# Designing a nanobody against a DJ-1/PfpI domain-containing protein

The target, a DJ-1/PfpI domain-containing protein from Bilateria: MAKKSALVLLSEGSEEMEFVISVDVLRRAGVDVTVAGVQGKNVHDCSRQVKIMPDMSLEEATEKSKYDVVVLPGGLKGSETFAKSNVVGKLLKDQEESGRVIAAICAAPIALKAHKICLGKKLTGYPSVKDNLTEGDQYSYQSEKVVVDGNLITSQGPGTAFEFALAVAEKLVGKDAANTVSKQMLL

The starting nanobody, numbered sequentially rather than by an antibody scheme: QVKLEESGGGSVQTGGSLRLTCAASGRTASEYNFGWFRQAPGKEREFVSGISAAGILKGYADSVKGRFTISRDNAKNTVDLQMNSLKPEDTAIYYCAAQSRNIYDFTVENAKYWGQGTQVTVSS

Modelled complex:
């Protein structure tokens, strides 16, 4: 069977726990993960100064393939960068229109609002961005660790990143495979 | 390197409105989060409202939520605070401030630049 694919975005100021846990869990689940740097194929400084080199630029990644999931890690600066980026906006619109999965954690859901993605759906995010997400009644905010509504998966923050990544894995490769990964990681 | 100048202060009756403007100058002004703080007589300076550099994220103290609205115009390098339904308790000197840290952790201690302040007086 064809391997499922994921595009995990990386920005200056991204939350490195959410980013790394997403990549790690999805790869353990057998997902083909590409890391795309919003600022190009350069070392990115994450929110707590962990330095990460992406696989390629975001532009290259979107030209090269389409992905079963696009994952947006949080971080306030990183999330605002996603919200302002036209390339991210086009990527998310294409993802939504095709019915493929979008996953966003922590502050990253503000990019969904900025680009008018998945309007009307249930979602969550980091508590401090709740007011932004609920302004204009465009979403139904849930105070849950992980919220799955169709092809949209959202979660609250670094402490929920394992549950978030496992929910994404379950969506792509099924519950039994995700549970196997969880047990192997001693979760 | 960033300079801040407040305007729009004055006197108003309870229930009235005022609009404060903070004019920011300096080459990197657009890169900062901006906010308003206030200091009433005999009290410590307190956070009122903040807005992220991108203008996407906004924060409000509980005491002003629903009555005050913060906005920014990066083309003009201005930050505005629209104050509606004013109460005598809103009487204070209002200060514009800038910081480069987390917008949701905007404190007197982590503000890098300050304006000189503008007086707001709300009479019964």

Every structure and binding outcome here comes from computation, not experiment.

## Step 1: Leu57→Tyr

Against the starting design, Leu57→Tyr likely loses on binding by a wide margin. This CDR2 leucine rests against the target's Glu80, Ile110 and Asn132. The tyrosine variant has no reliable pose, so crowding by the larger ring is only a guess.

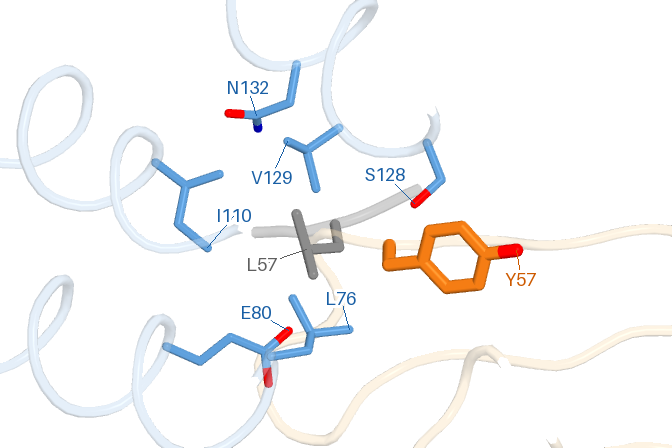
Leu57→Tyr near target Glu80, Ile110 and Asn132, with the old side chain gray, the new one orange and target residues blue. Each close-up shows one of several predicted models, with close polar atoms joined by dashes; the text goes by what most predictions agree on, which may be fewer bonds.

## Step 2: Tyr104→Leu

It seems that Tyr104→Leu, in CDR3, is strongly favorable to predicted binding. Tyrosine touches target Leu76 and hydrogen-bonds to the backbone of Ser128. Leucine keeps Leu76, adds Ala107 and Tyr126, and bonds to Ser128 through its own backbone, suggesting that a branched aliphatic group fits this largely nonpolar patch better. Binder Leu57 also shifts onto target Leu76 and Val129. This variant becomes the incumbent, the best design so far.

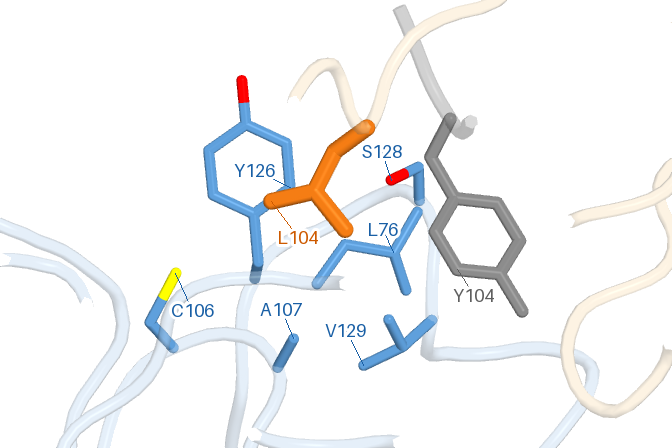
Tyr104→Leu near target Leu76, Ala107 and Tyr126, with the old binder overlaid on the new pose.

## Step 3: Ser52→Asp, Ile56→Met

Should CDR2 carry Ser52→Asp and Ile56→Met, predicted affinity falls sharply. Ser52 hydrogen-bonds to target Glu80, whereas aspartate puts a negative charge beside that carboxylate. Met56 touches only target Ala83, giving up isoleucine's contacts with Glu80, Lys84 and Asn132. Either change could be responsible.

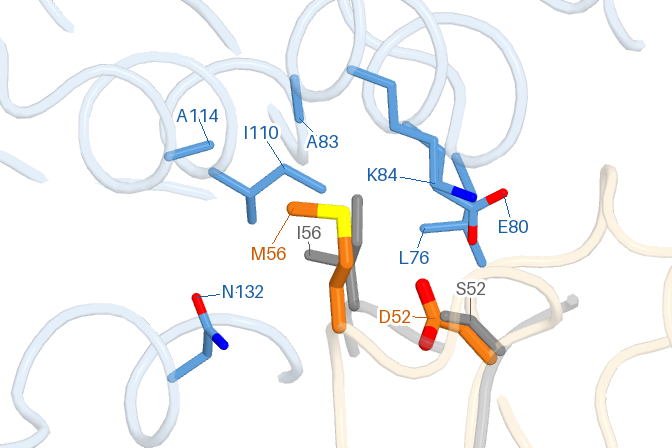
Ile56→Met and Ser52→Asp near target Glu80, Ala83 and Lys84.

## Step 4: Ala53→Gly, Gly55→Tyr, Arg101→His, Asn102→Lys

Against the incumbent, these four replacements likely lose on binding. In CDR2, positions 53 and 55 only graze target Glu80, before and after. In CDR3, Lys102 gains a salt bridge to target Asp45, but His101 reduces arginine's salt bridge with Glu80 to a hydrogen bond, which may cost more.

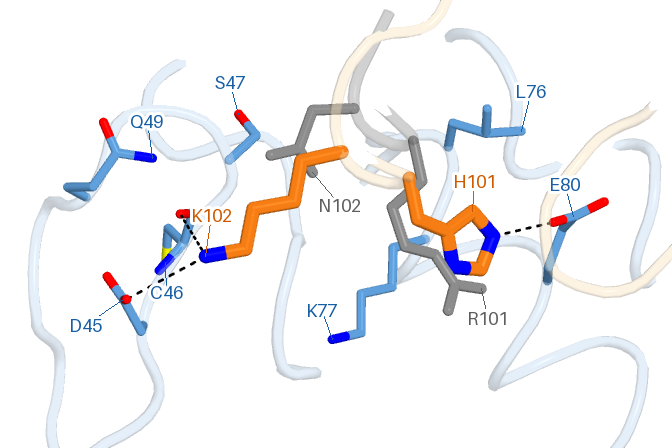
Asn102→Lys and Arg101→His near target Asp45, Lys77 and Glu80.

## Step 5: Asn33→Leu, Leu104→Ala

This pair appears strongly unfavorable to predicted binding. Leu33, in CDR1, settles against target Leu76, which asparagine hardly reaches. Ala104, however, holds no lasting contact, and vacating the Leu76, Ala107 and Tyr126 patch probably outweighs that gain.

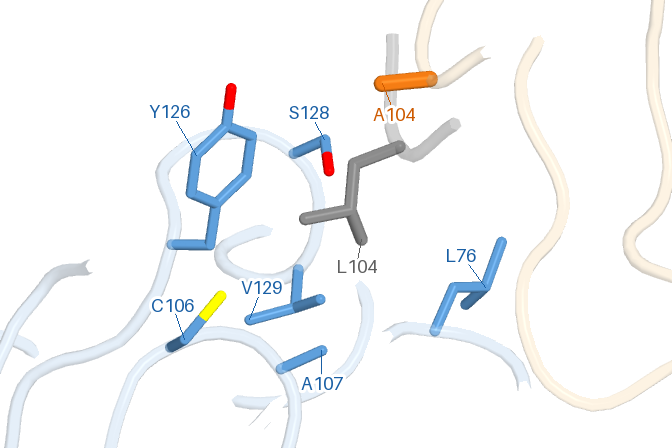
Leu104→Ala near target Leu76, Ala107 and Tyr126.

## Step 6: Ile56→Thr, Asn102→Trp, Ile103→Leu, Leu104→Ala

With these four replacements, affinity is expected to drop steeply. No dependable pose emerges, so new contacts are unknown. Ala104 again removes a well-packed side chain, though the CDR2 threonine or a bulky tryptophan beside target Ser47 could also contribute.

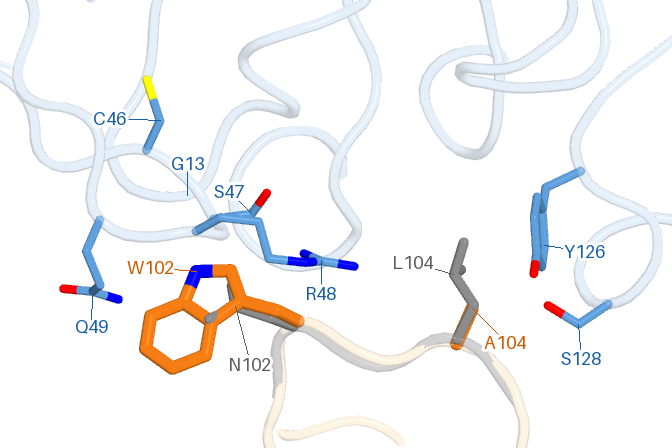
Asn102→Trp and Leu104→Ala near target Ser47, Tyr126 and Ser128.

## Step 7: Ala54→Leu, Ile56→Val, Asn102→His, Ile103→Arg

Against the incumbent, this set likely wins on binding. Leu54 extends to target Lys84, while Val56 adds Ala83 and Ile110. The backbones of binder residues 55 and 56 gain hydrogen bonds to Glu80, suggesting that CDR2 sits more snugly against that helix.

In CDR3, His102 gives up a hydrogen bond to target Ser47 but adds contact with Lys77, and position 103 stays peripheral. No single replacement can claim the credit, and all four carry forward.

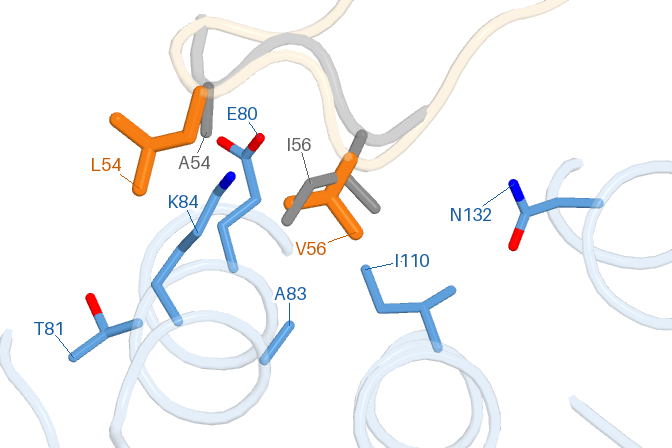
Ile56→Val and Ala54→Leu near target Glu80, Ala83, Lys84 and Ile110.

## Step 8: Val56→Lys, Arg101→Tyr, Arg103→Tyr, Leu104→Phe

Placed in the incumbent, these replacements seem very unfavorable to predicted binding. There is no trustworthy pose to inspect. Chemically, Tyr101 cannot form arginine's salt bridge to target Glu80, Lys56 brings positive charge toward target Lys84, and Phe104 returns a ring to leucine's site.

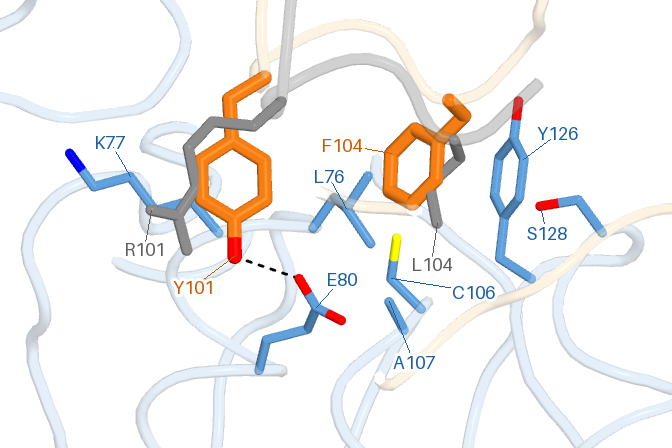
Leu104→Phe and Arg101→Tyr near target Leu76, Glu80 and Tyr126.

## Step 9: Asn33→Thr

Should the binder carry Asn33→Thr, its predicted affinity falls. Both CDR1 residues merely brush target Leu76, so the contacts do not explain the loss.

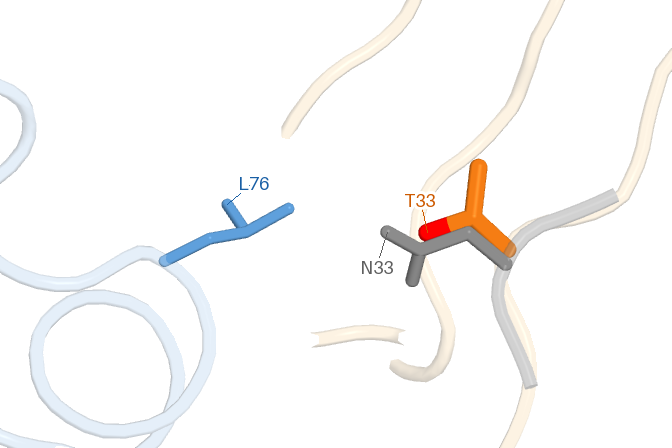
Asn33→Thr near target Leu76.

## Step 10: Leu54→Ala, Val56→Ile, His102→Asn, Leu104→Phe

Against the incumbent, this combination likely loses heavily on binding. Three replacements reverse step 7, shedding contacts with target Lys77, Ala83 and Lys84. Phe104 still touches the nonpolar patch and adds Cys106, but loses the backbone bond to Ser128. Neighboring binder Asp105 also lets go of target Tyr126, so the ring may be displacing CDR3.

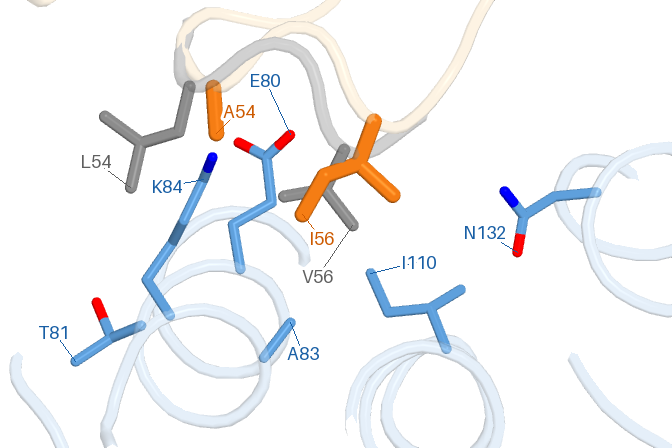
Val56→Ile and Leu54→Ala near target Glu80, Ala83 and Lys84.

## Step 11: Ser52→His, Leu54→Ile, Leu57→Ile, Arg101→Gln

These replacements look strongly unfavorable to predicted binding, and no credible pose results. The binder's Ser52 and Arg101 both engage target Glu80 through their side chains, so changing them together may undermine that anchor. The two CDR2 isoleucines cannot be judged separately.

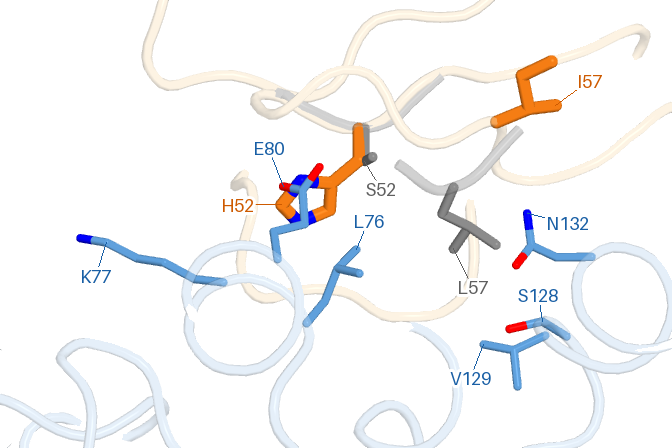
Leu57→Ile and Ser52→His near target Leu76, Glu80 and Val129, with the variant overlaid on the earlier design's pose.

## Step 12: Ala53→Tyr, Leu57→Ile, Arg101→Lys, Asp105→Thr

If the binder takes these four, its computed affinity falls a long way. Again the pose is too uncertain to read. Lys101 preserves the positive charge, so charge there cannot by itself sustain this variant. Tyr53 adds bulk near target Glu80, Ile57 reshapes a packed side chain, and Thr105 removes the carboxylate that bonds to target Tyr126.

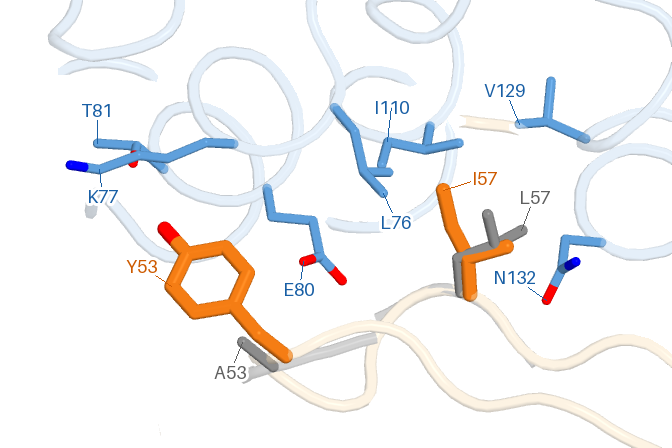
Leu57→Ile and Ala53→Tyr near target Leu76, Glu80 and Val129.

## Step 13: Ala53→Gly, Leu54→Ala, Lys58→Thr, Asp105→Glu

Against the incumbent, this set likely ties on binding. In CDR2, Gly53 and Thr58 gain backbone hydrogen bonds to target Glu80 and Asn132 respectively, while Ala54 loses Lys84. Glu105 keeps the bond to target Tyr126. Gains and losses may cancel, and the incumbent stays.

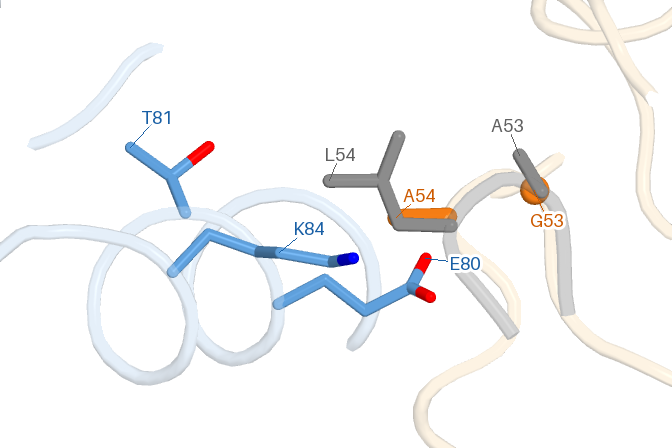
Leu54→Ala and Ala53→Gly near target Glu80 and Lys84.

## Step 14: Leu54→Phe, Asp105→Val

It seems that Leu54→Phe with Asp105→Val is unfavorable to predicted binding. Phe54 retains leucine's contacts with target Glu80 and Lys84. Valine's side chain cannot hydrogen-bond and scarcely reaches target Tyr126, making position 105 the likelier cause.

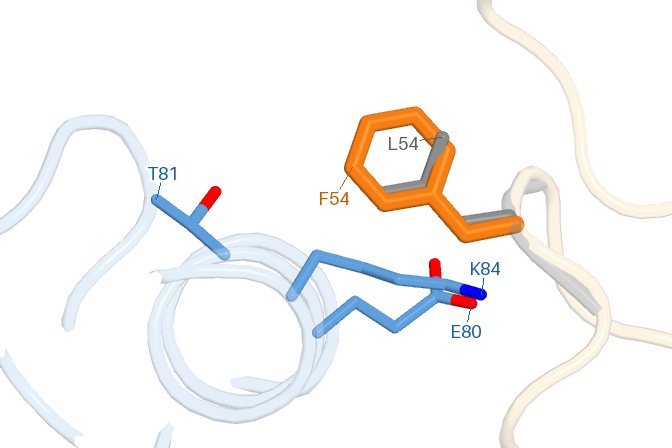
Leu54→Phe near target Glu80, Thr81 and Lys84.

## Step 15: Phe34→Ile, Arg103→Gln, Asp105→Glu, Ala111→Phe

Should the binder carry these four, its predicted affinity holds about steady. Positions 34 (CDR1) and 111 (CDR3) make no stable target contact, and 103 remains marginal. Glu105 again bonds to target Tyr126, suggesting that either acid serves. The incumbent is retained.

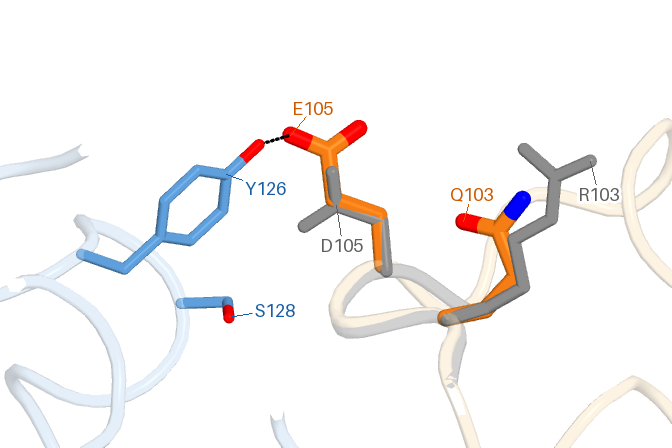
Asp105→Glu and Arg103→Gln near target Tyr126 and Ser128.

## Step 16: Leu54→Tyr, Arg101→Ile

Against the incumbent, this pair likely loses on binding. Tyr54 keeps target Glu80 but drops Lys84. Ile101 still leans on target Lys77 but cannot form the salt bridge to Glu80. Either loss could matter.

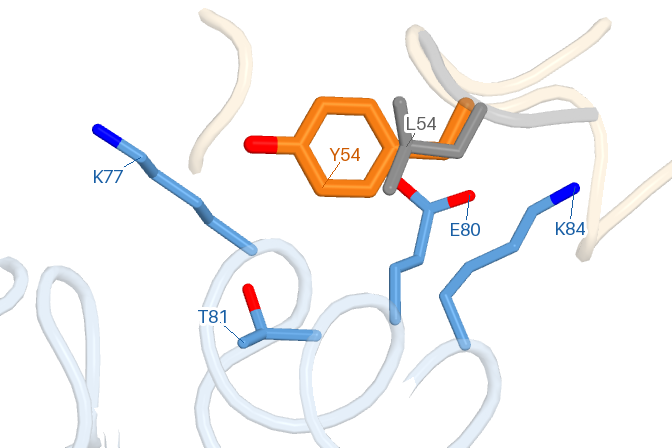
Leu54→Tyr near target Lys77, Glu80 and Lys84.

## Step 17: Ala53→Gly, Val56→Tyr

Together, Ala53→Gly and Val56→Tyr appear favorable to predicted binding. Gly53 gains a backbone hydrogen bond to target Glu80. Tyr56 keeps Glu80, Ala83 and Lys84, gives up Ile110 and the Asn132 bond, and reaches Ala114. Its flat ring may cover this helical surface better, although neither replacement is tested alone. Both enter the incumbent.

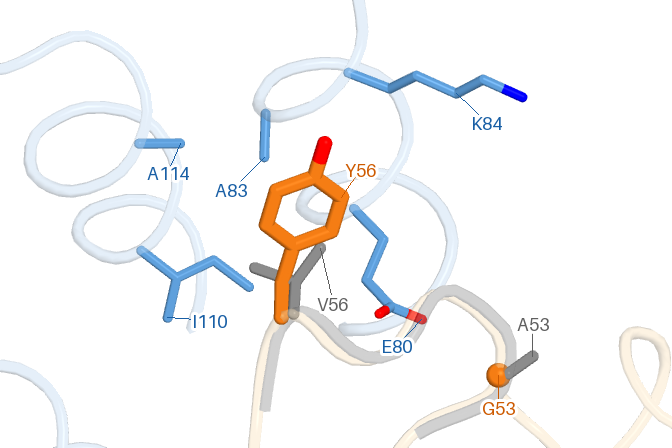
Val56→Tyr and Ala53→Gly near target Glu80, Ala83, Lys84 and Ala114.

## Step 18: Leu54→Arg

Should the binder carry Leu54→Arg, its affinity is predicted to fall. Arginine preserves leucine's contacts with target Glu80 and Lys84, but places a positive charge close to that lysine. Repulsion is the probable explanation.

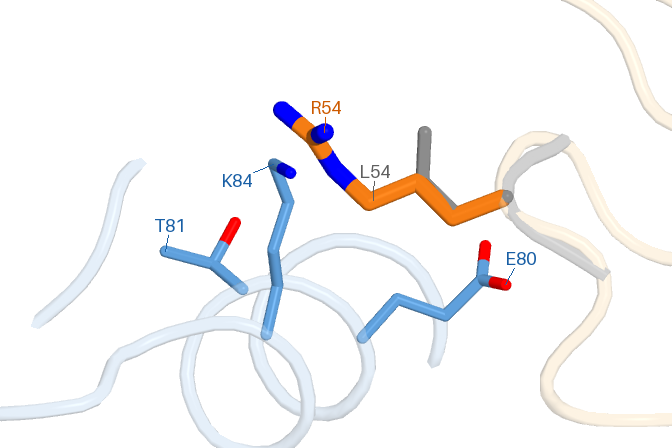
Leu54→Arg near target Glu80, Thr81 and Lys84.

## The resulting design

The best design overall comes from step 17 and is predicted to bind far better than the start, with a confidently modelled interface. It carries Ala53→Gly, Ala54→Leu, Ile56→Tyr, Asn102→His, Ile103→Arg and Tyr104→Leu.

Its sequence: QVKLEESGGGSVQTGGSLRLTCAASGRTASEYNFGWFRQAPGKEREFVSGISGLGYLKGYADSVKGRFTISRDNAKNTVDLQMNSLKPEDTAIYYCAAQSRHRLDFTVENAKYWGQGTQVTVSS

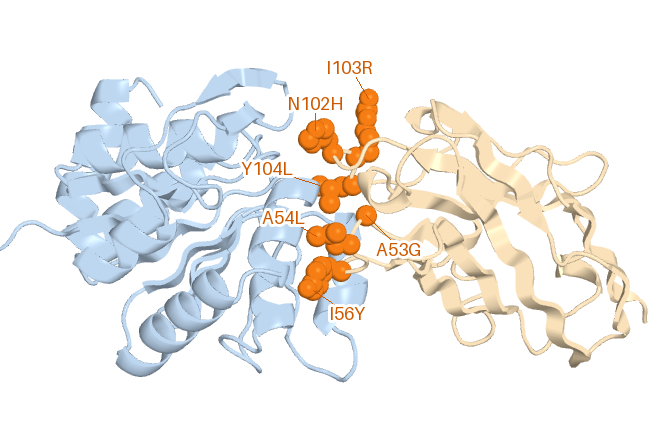
The final complex, with the target pale blue, the binder pale orange and side chains that differ from the start as orange spheres.

## What this target wants from a binder

The predictions favor surrounding target Glu80 with hydrogen-bond donors: binder Ser52, the backbone of residues 53 to 56, and Arg101 with its salt bridge. Along the same helix, they favor leucine at binder position 54 and tyrosine at 56, the latter alongside Gly53.

Around target Leu76, they favor leucines at binder positions 57 and 104, with Leu104 the clearest single gain. An acid at 105 suits target Tyr126. At the edges, binder His102 meets target Ser47 and Lys77, and framework Lys65 pairs with target Asp131.

The computed results argue against Tyr57, Thr33, and a positive charge at 54 beside target Lys84. Less directly, since these come from combined replacements, they also discourage an acid at 52, losing Arg101, a nonpolar residue at 105, and either alanine or phenylalanine at 104.